# A helical minibinder for a PA2169 family four-helix-bundle protein

A helical surface offers a binder a mixed chemical problem: nonpolar side chains need covering, while nearby polar groups need either partners or water. Here the surface belongs to a PA2169 family four-helix-bundle protein from Sphingomonadales, possibly one domain of it, and the binder is a two-helix protein of 72 residues.

Target sequence: MSDENVAILNTLLSTTIDSVNGYENSAKELKSEKLREIFRQRADQRQQVVQKLREEVRRLGGDPSDSGSLLGKAHHVWEDLKGAITGHDEKAIINQVESAEDYIKGKYETALENSSGETRQVIETAYQSVREGHDQISQLKHGMETPS

Starting binder: SREELRRRILRMYEEEMRDLREFYEKQARRYIEIGRRSGNPELRRLAEKALDLVLAAERDRERRYRERLRRV

Folding the sequences together gives this model.
Amino acid sequence: MSDENVAILNTLLSTTIDSVNGYENSAKELKSEKLREIFRQRADQRQQVVQKLREEVRRLGGDPSDSGSLLGKAHHVWEDLKGAITGHDEKAIINQVESAEDYIKGKYETALENSSGETRQVIETAYQSVREGHDQISQLKHGMETPS
Amino acid sequence: SREELRRRILRMYEEEMRDLREFYEKQARRYIEIGRRSGNPELRRLAEKALDLVLAAERDRERRYRERLRRV
């Protein structure tokens, strides 16, 4: 159980670090100062989740991951490539971030199903923060869509 | 139980590999192929870097899966 919870937490930890990096990288490409501030605030809030997950890994006697995943790094480099080929418009950036938010939300939901004890409670608190971020980005995306 | 633990490890691995394959096949492959064929050296560099990272992610996830199973 403890080894299972540590593995779950380290997967979430890497995914959440990817999310921090994703918000920071996307903020650099946004032209709207309002959107940049929202993304920076989300990055900061996700960094707080990272710290809480790290604390729980240590409490369980595990070794917390220090970095995001290799797949997350691939995704960020791919976003740079796609932007260089197609342009960096804000609608495309918001769509990409919303897809990333769907992904991380799903990872937390799976982690809740597979975790137990105090670790599950830590994950549940982190999940509420992730859901808030997901819902905010979903609202931004829908506000940019043009009715046809 | 050990059997339940092995099943959870397998499910995590299957999800991780599915995530990787879906990213590559549905999102990344098209732009990586464009970049690799580009006359622009920076686009080629980004495409090769992205591809290398996808391949490294695959190898790392397979390695960690095998290590987790050994501990069961």

All structures and outcomes here are computational predictions of the interface, and none is measured. Each variant is built on and compared with the reference, the best design so far, which is initially the starting binder.

## Helix 1 and neighbouring positions

After R8I and E15K, how well does the binder bind?

Result: Probably far less well. In helix 1, Arg8 forms a salt bridge with target Glu4, and Glu15 grazes target Lys107 and Thr110. Neither replacement holds a steady contact. Losing a charge pair and bringing lysine near lysine could both hurt, but their effects cannot be separated.

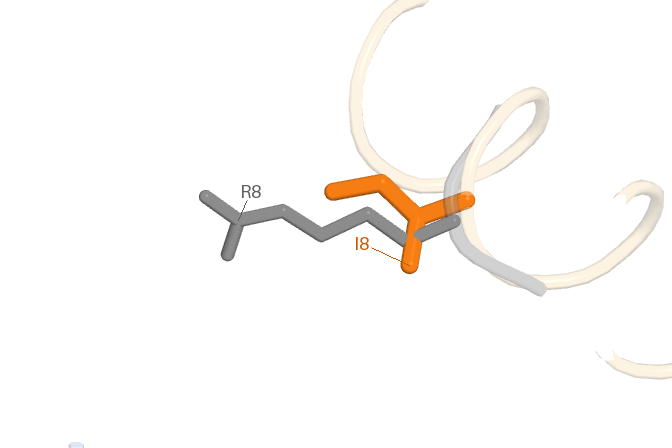
R8I, with the old binder laid onto the new pose and no target residue near enough to draw; close-ups show old side chains in gray, new ones in orange and target residues in blue. Here and below, any dashes link polar atoms that lie close in one sampled model; the text counts only contacts that most of the models share.

What is the verdict on Y31S?

Result: Detrimental, by prediction. The binder's Tyr31 lies against target Trp78, Lys82, Ile85 and Thr86, whereas serine reaches only Leu81. A small polar side chain probably leaves too much of this patch uncovered.

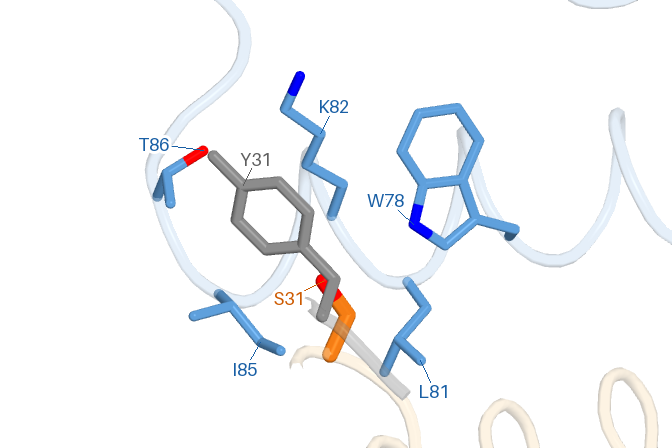
Y31S with target Trp78, Leu81, Lys82, Ile85 and Thr86.

Suppose F23T and A47I are introduced. What happens to binding?

Result: Predicted binding decreases sharply. In the reference, Phe23 of helix 1 nestles among target Leu71, Ala74, His75 and Trp78, while Ala47 of helix 2 skims Leu81. The variant cannot be placed reliably on the target. Removing the ring or crowding position 47 could be responsible.

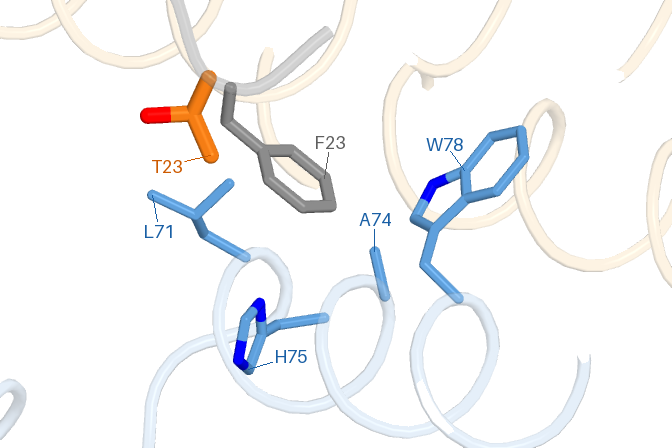
F23T with target Leu71, Ala74, His75 and Trp78.

True or false: a variant with I32Y and L43I would outperform the reference.

Result: False, it is predicted to underperform badly. Ile43 in helix 2 keeps leucine's contacts with target Leu81, Ala84 and Ile85, while position 32 loses its faint touch on Leu81. Elsewhere, binder Phe23 trades target Leu71 and Ala74 for Tyr103, and binder Asp19 loses its hydrogen bond to Tyr103. The helices may be seated differently, through either mutation.

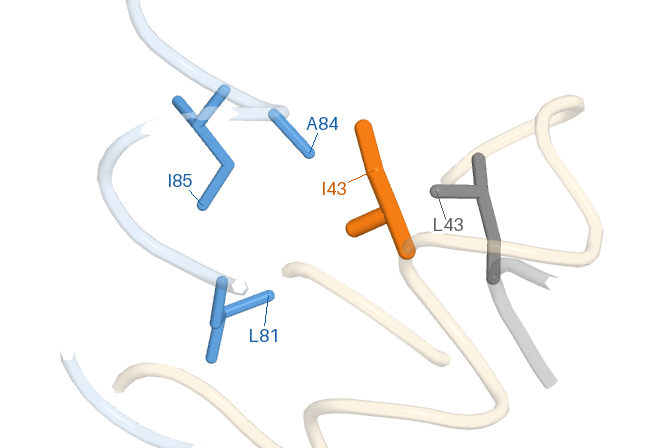
L43I with target Leu81, Ala84 and Ile85.

Is it true that A28E and I34L would leave binding unaffected?

Result: No, it is predicted to drop steeply. In helix 1, Ala28 rests on target Trp78 and Ile34 on target Ile85. No trustworthy complex emerges for the variant. A larger, charged group against the tryptophan is a plausible cause, though the reshaped side chain at 34 may contribute.

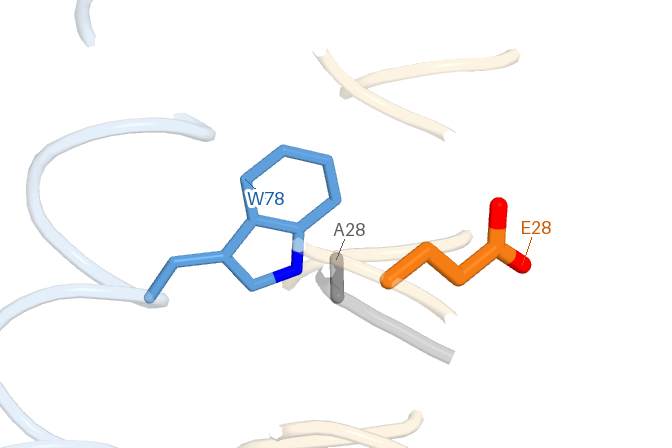
A28E with target Trp78.

After Y24Q, how well does the binder bind?

Result: Probably much less well. Neither residue at this helix 1 position keeps hold of the target. Yet binder Leu20 loses target Leu71, Gln27 loses its backbone hydrogen bond with target Trp78, and Tyr31 loses target Thr86. Tyr24 may support the shape that presents these neighbours.

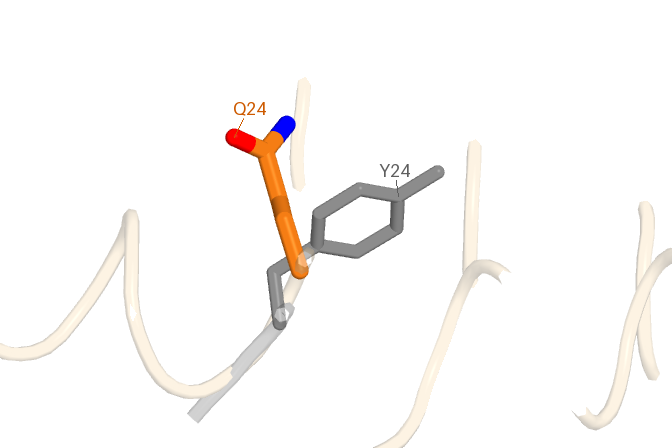
Y24Q, with no target residue close enough to draw.

## Polar side chains of both helices

What is the verdict on Q27K with E62R?

Result: Beneficial in the model, and this variant becomes the reference. Lys27 in helix 1 keeps glutamine's packing and backbone hydrogen bond with target Trp78, and adds a hydrogen bond to target Ser99. Position 62 in helix 2 has no lasting contact either way, but binder Arg68 gains a salt bridge to target Glu4. Lysine's longer reach may help, although neither mutation is tested alone.

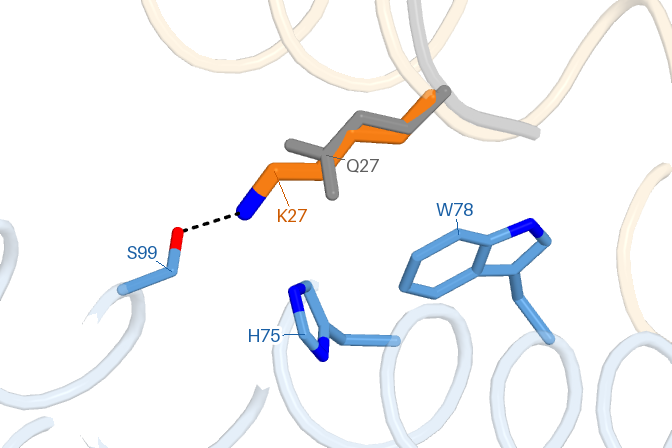
Q27K with target His75, Trp78 and Ser99.

If R68Y is introduced, what happens to binding?

Result: Binding is expected to decrease. Near the end of helix 2, Arg68 pairs with target Glu4 and leans on target Ala7. Tyrosine maintains neither contact, suggesting that a long, positive side chain suits this acidic spot.

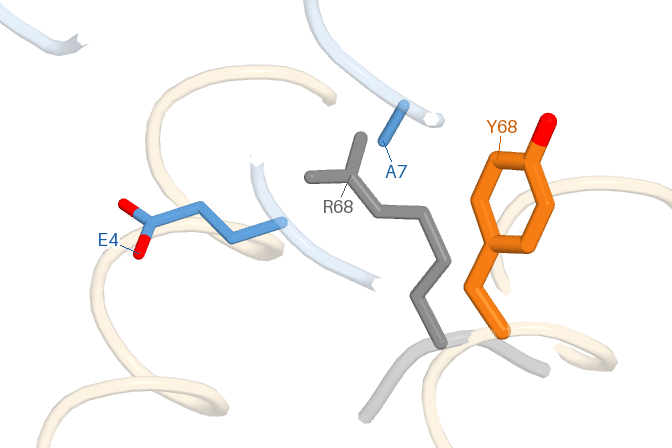
R68Y with target Glu4 and Ala7.

True or false: the E16Q variant would outperform the reference.

Result: False, it is predicted to underperform. Glu16 in helix 1 brushes target Thr11 and Lys107, and glutamine brushes only Thr11. Meanwhile, binder Arg8 replaces Arg68 as the salt-bridge partner of target Glu4. Weaker attraction to Lys107 or this rearrangement may explain the decline.

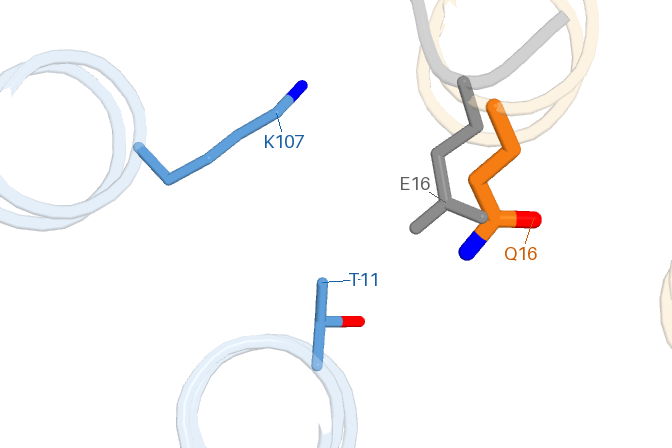
E16Q with target Thr11 and Lys107.

## The surface from target Leu71 to Trp78

Is it true that F23N would leave binding unaffected?

Result: No, modelled binding drops a long way. Asparagine gives up the ring's contacts with target Leu71, Ala74, His75 and Trp78, and only grazes Tyr103. Binder Lys27 also loses its backbone hydrogen bond with Trp78, and binder Arg61 leaves Leu71. A short amide seems unable to fill this largely nonpolar site.

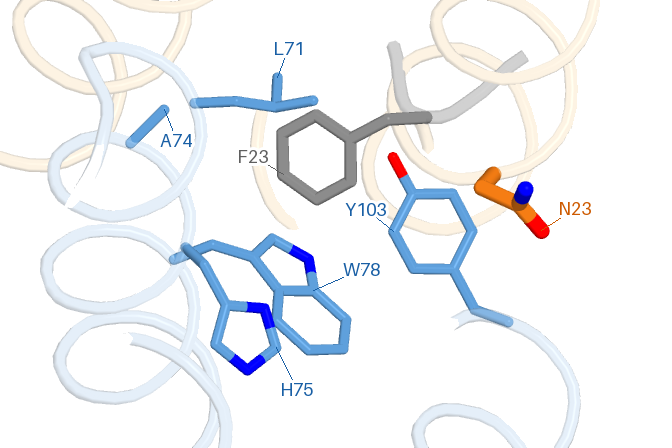
F23N with target Leu71, Ala74, His75, Trp78 and Tyr103.

After F23V, how well does the binder bind?

Result: Probably far less well. Valine is nonpolar but makes no persistent contact with the target. Taken with the threonine and asparagine variants, this suggests that position 23 needs the reach and broad face of a ring, beyond hydrophobicity alone.

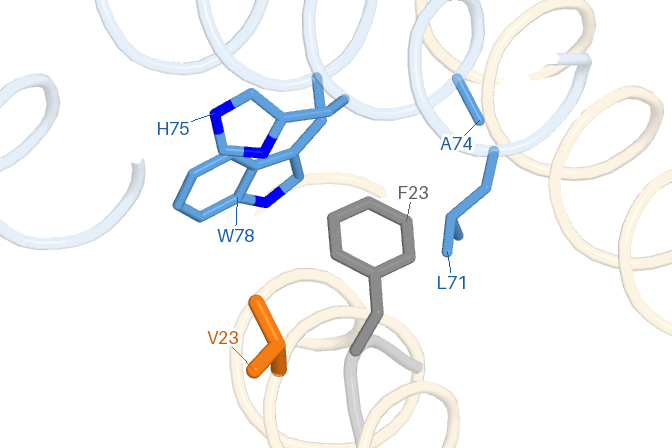
F23V with target Leu71, Ala74, His75 and Trp78.

## Along helix 2

What is the verdict on D60M with R68I?

Result: Strongly detrimental, as computed. Met60 sits on target Leu70, as aspartate does. Ile68 forfeits the salt bridge to target Glu4 and scarcely reaches Ala7. Binder Arg8 picks up Glu4 and binder Glu16 hydrogen-bonds to target Thr11, apparently without compensating. The loss fits the R68Y result, but methionine may share the blame.

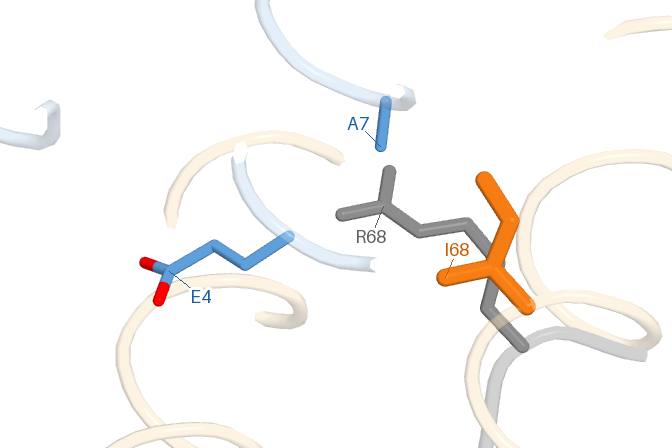
R68I with target Glu4 and Ala7.

Suppose R61I is introduced. What happens to binding?

Result: Predicted binding increases, and the variant becomes the reference, retaining Lys27 and Arg62. The binder's Arg61 lies against target Leu71, whereas isoleucine has no stable target contact, so the contacts do not explain the gain. An effect on the binder's own packing is possible.

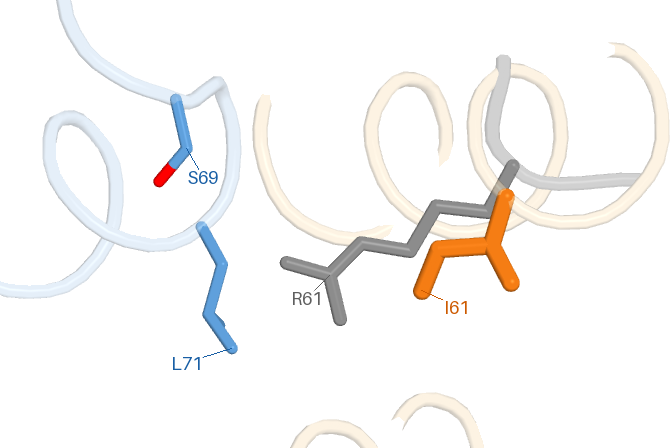
R61I with target Ser69 and Leu71.

True or false: a variant with L43W and D60Y would outperform the reference.

Result: False, it is predicted to fall far short. In the reference, binder Leu43 meets target Ala84 and Ile85, and Asp60 meets target Leu70. With both enlarged, the model finds no dependable binding arrangement. Either ring might be too bulky for the space between the proteins.

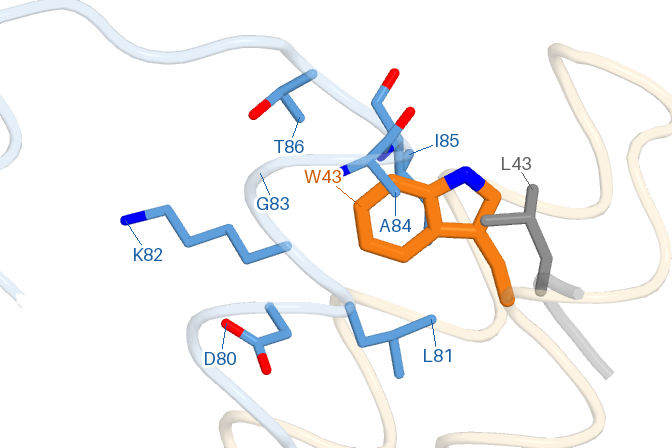
L43W, with the variant laid onto the earlier design's pose, beside target residues Asp80 through Thr86.

## Around the binder's turn and along helix 1

Is it true that G35A would leave binding unaffected?

Result: Yes, it is essentially unaffected in the prediction, and the reference stands. Late in helix 1, Gly35 lightly touches target Leu81 and Ile85, while alanine's methyl group settles on Leu81. Binder Ala28 loses target Trp78 and Leu46 loses target Asp80, perhaps offsetting that gain.

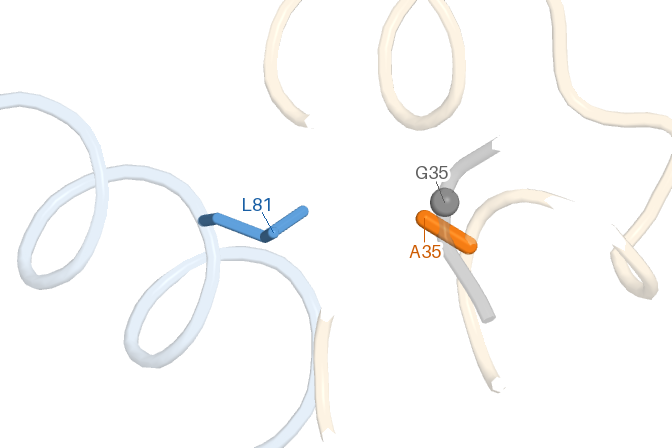
G35A with target Leu81.

After Y31I, how well does the binder bind?

Result: Probably about as well, so Tyr31 stays. Isoleucine keeps target Trp78, Leu81 and Lys82 but misses Ile85 and Thr86. Binder Leu43 also loses target Ala84, and Leu46 loses Asp80. Set beside the earlier serine variant, this suggests that position 31 needs nonpolar bulk but not necessarily a ring.

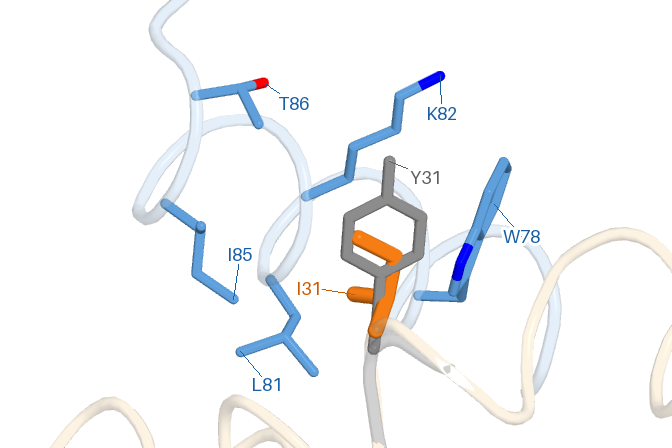
Y31I with target Trp78, Leu81, Lys82, Ile85 and Thr86.

What is the verdict on K49I?

Result: Neutral, by prediction, and the mutation is not kept. Both side chains at this helix 2 position rest on target Val77, although binder Leu46 loses target Asp80 in the variant. Lysine's hydrocarbon stem probably already supplies the packing that isoleucine offers.

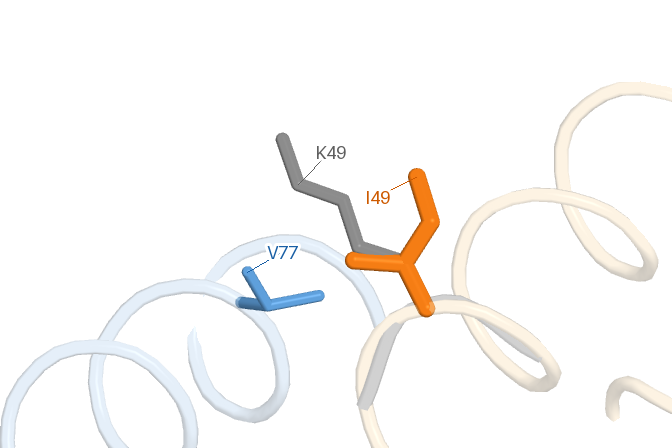
K49I with target Val77.

If E15Y is introduced, what happens to binding?

Result: Computed binding decreases, so Glu15 stays. In this reference, the binder's Glu15 both touches and hydrogen-bonds to target Thr110. Tyrosine keeps the touch without the bond. The carboxylate seems the better partner for a hydroxyl with target Lys107 nearby.

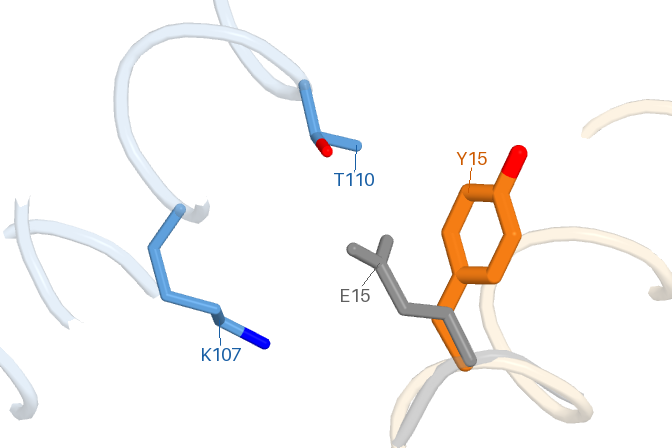
E15Y with target Lys107 and Thr110.

## What the target wants

The best design carries Q27K, R61I and E62R, and is predicted to bind far better than the starting binder, with a confidently modelled interface.

Final binder: SREELRRRILRMYEEEMRDLREFYEKKARRYIEIGRRSGNPELRRLAEKALDLVLAAERDIRRRYRERLRRV

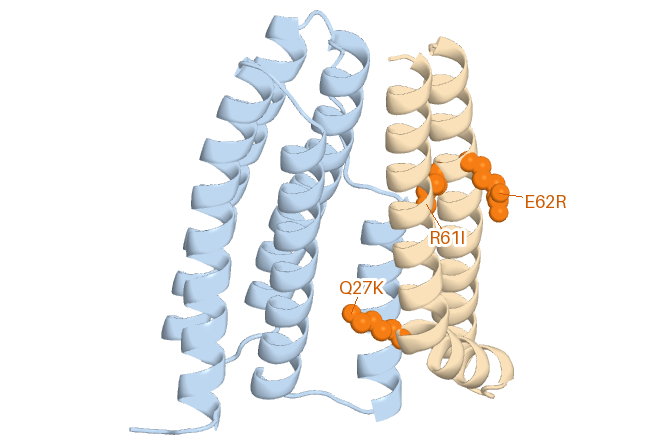
The whole final complex, with the target in pale blue, the binder in pale orange and side chains that differ from the start as orange spheres.

The predictions favor a nonpolar centre built on binder Phe23, against target Leu71, Ala74, His75 and Trp78, with a sizeable side chain such as tyrosine or isoleucine at binder position 31. Helix 2 extends this surface through Leu43, Leu46, Ala50, Leu53 and Ala57. Tyr24 appears to matter indirectly, and isoleucine is preferred to arginine at 61 for reasons the contacts leave open.

Around that centre, they favor matched polar groups: binder Arg68 for target Glu4, and Glu15 and Glu16 near target Thr110 and Lys107. The best design also pairs binder Asp19 with Lys107, and Lys27 with target Ser99, though Lys27 is supported only together with Arg62.

The predictions argue against small residues at binder position 23, serine at 31, glutamine at 24, and removing the charges at 15, 16 or 68. Glutamate at 28 and large rings at 43 and 60 also deserve caution, though each appears only in a double mutant. Alanine at 35 and isoleucine at 49 are tolerated but bring no predicted gain.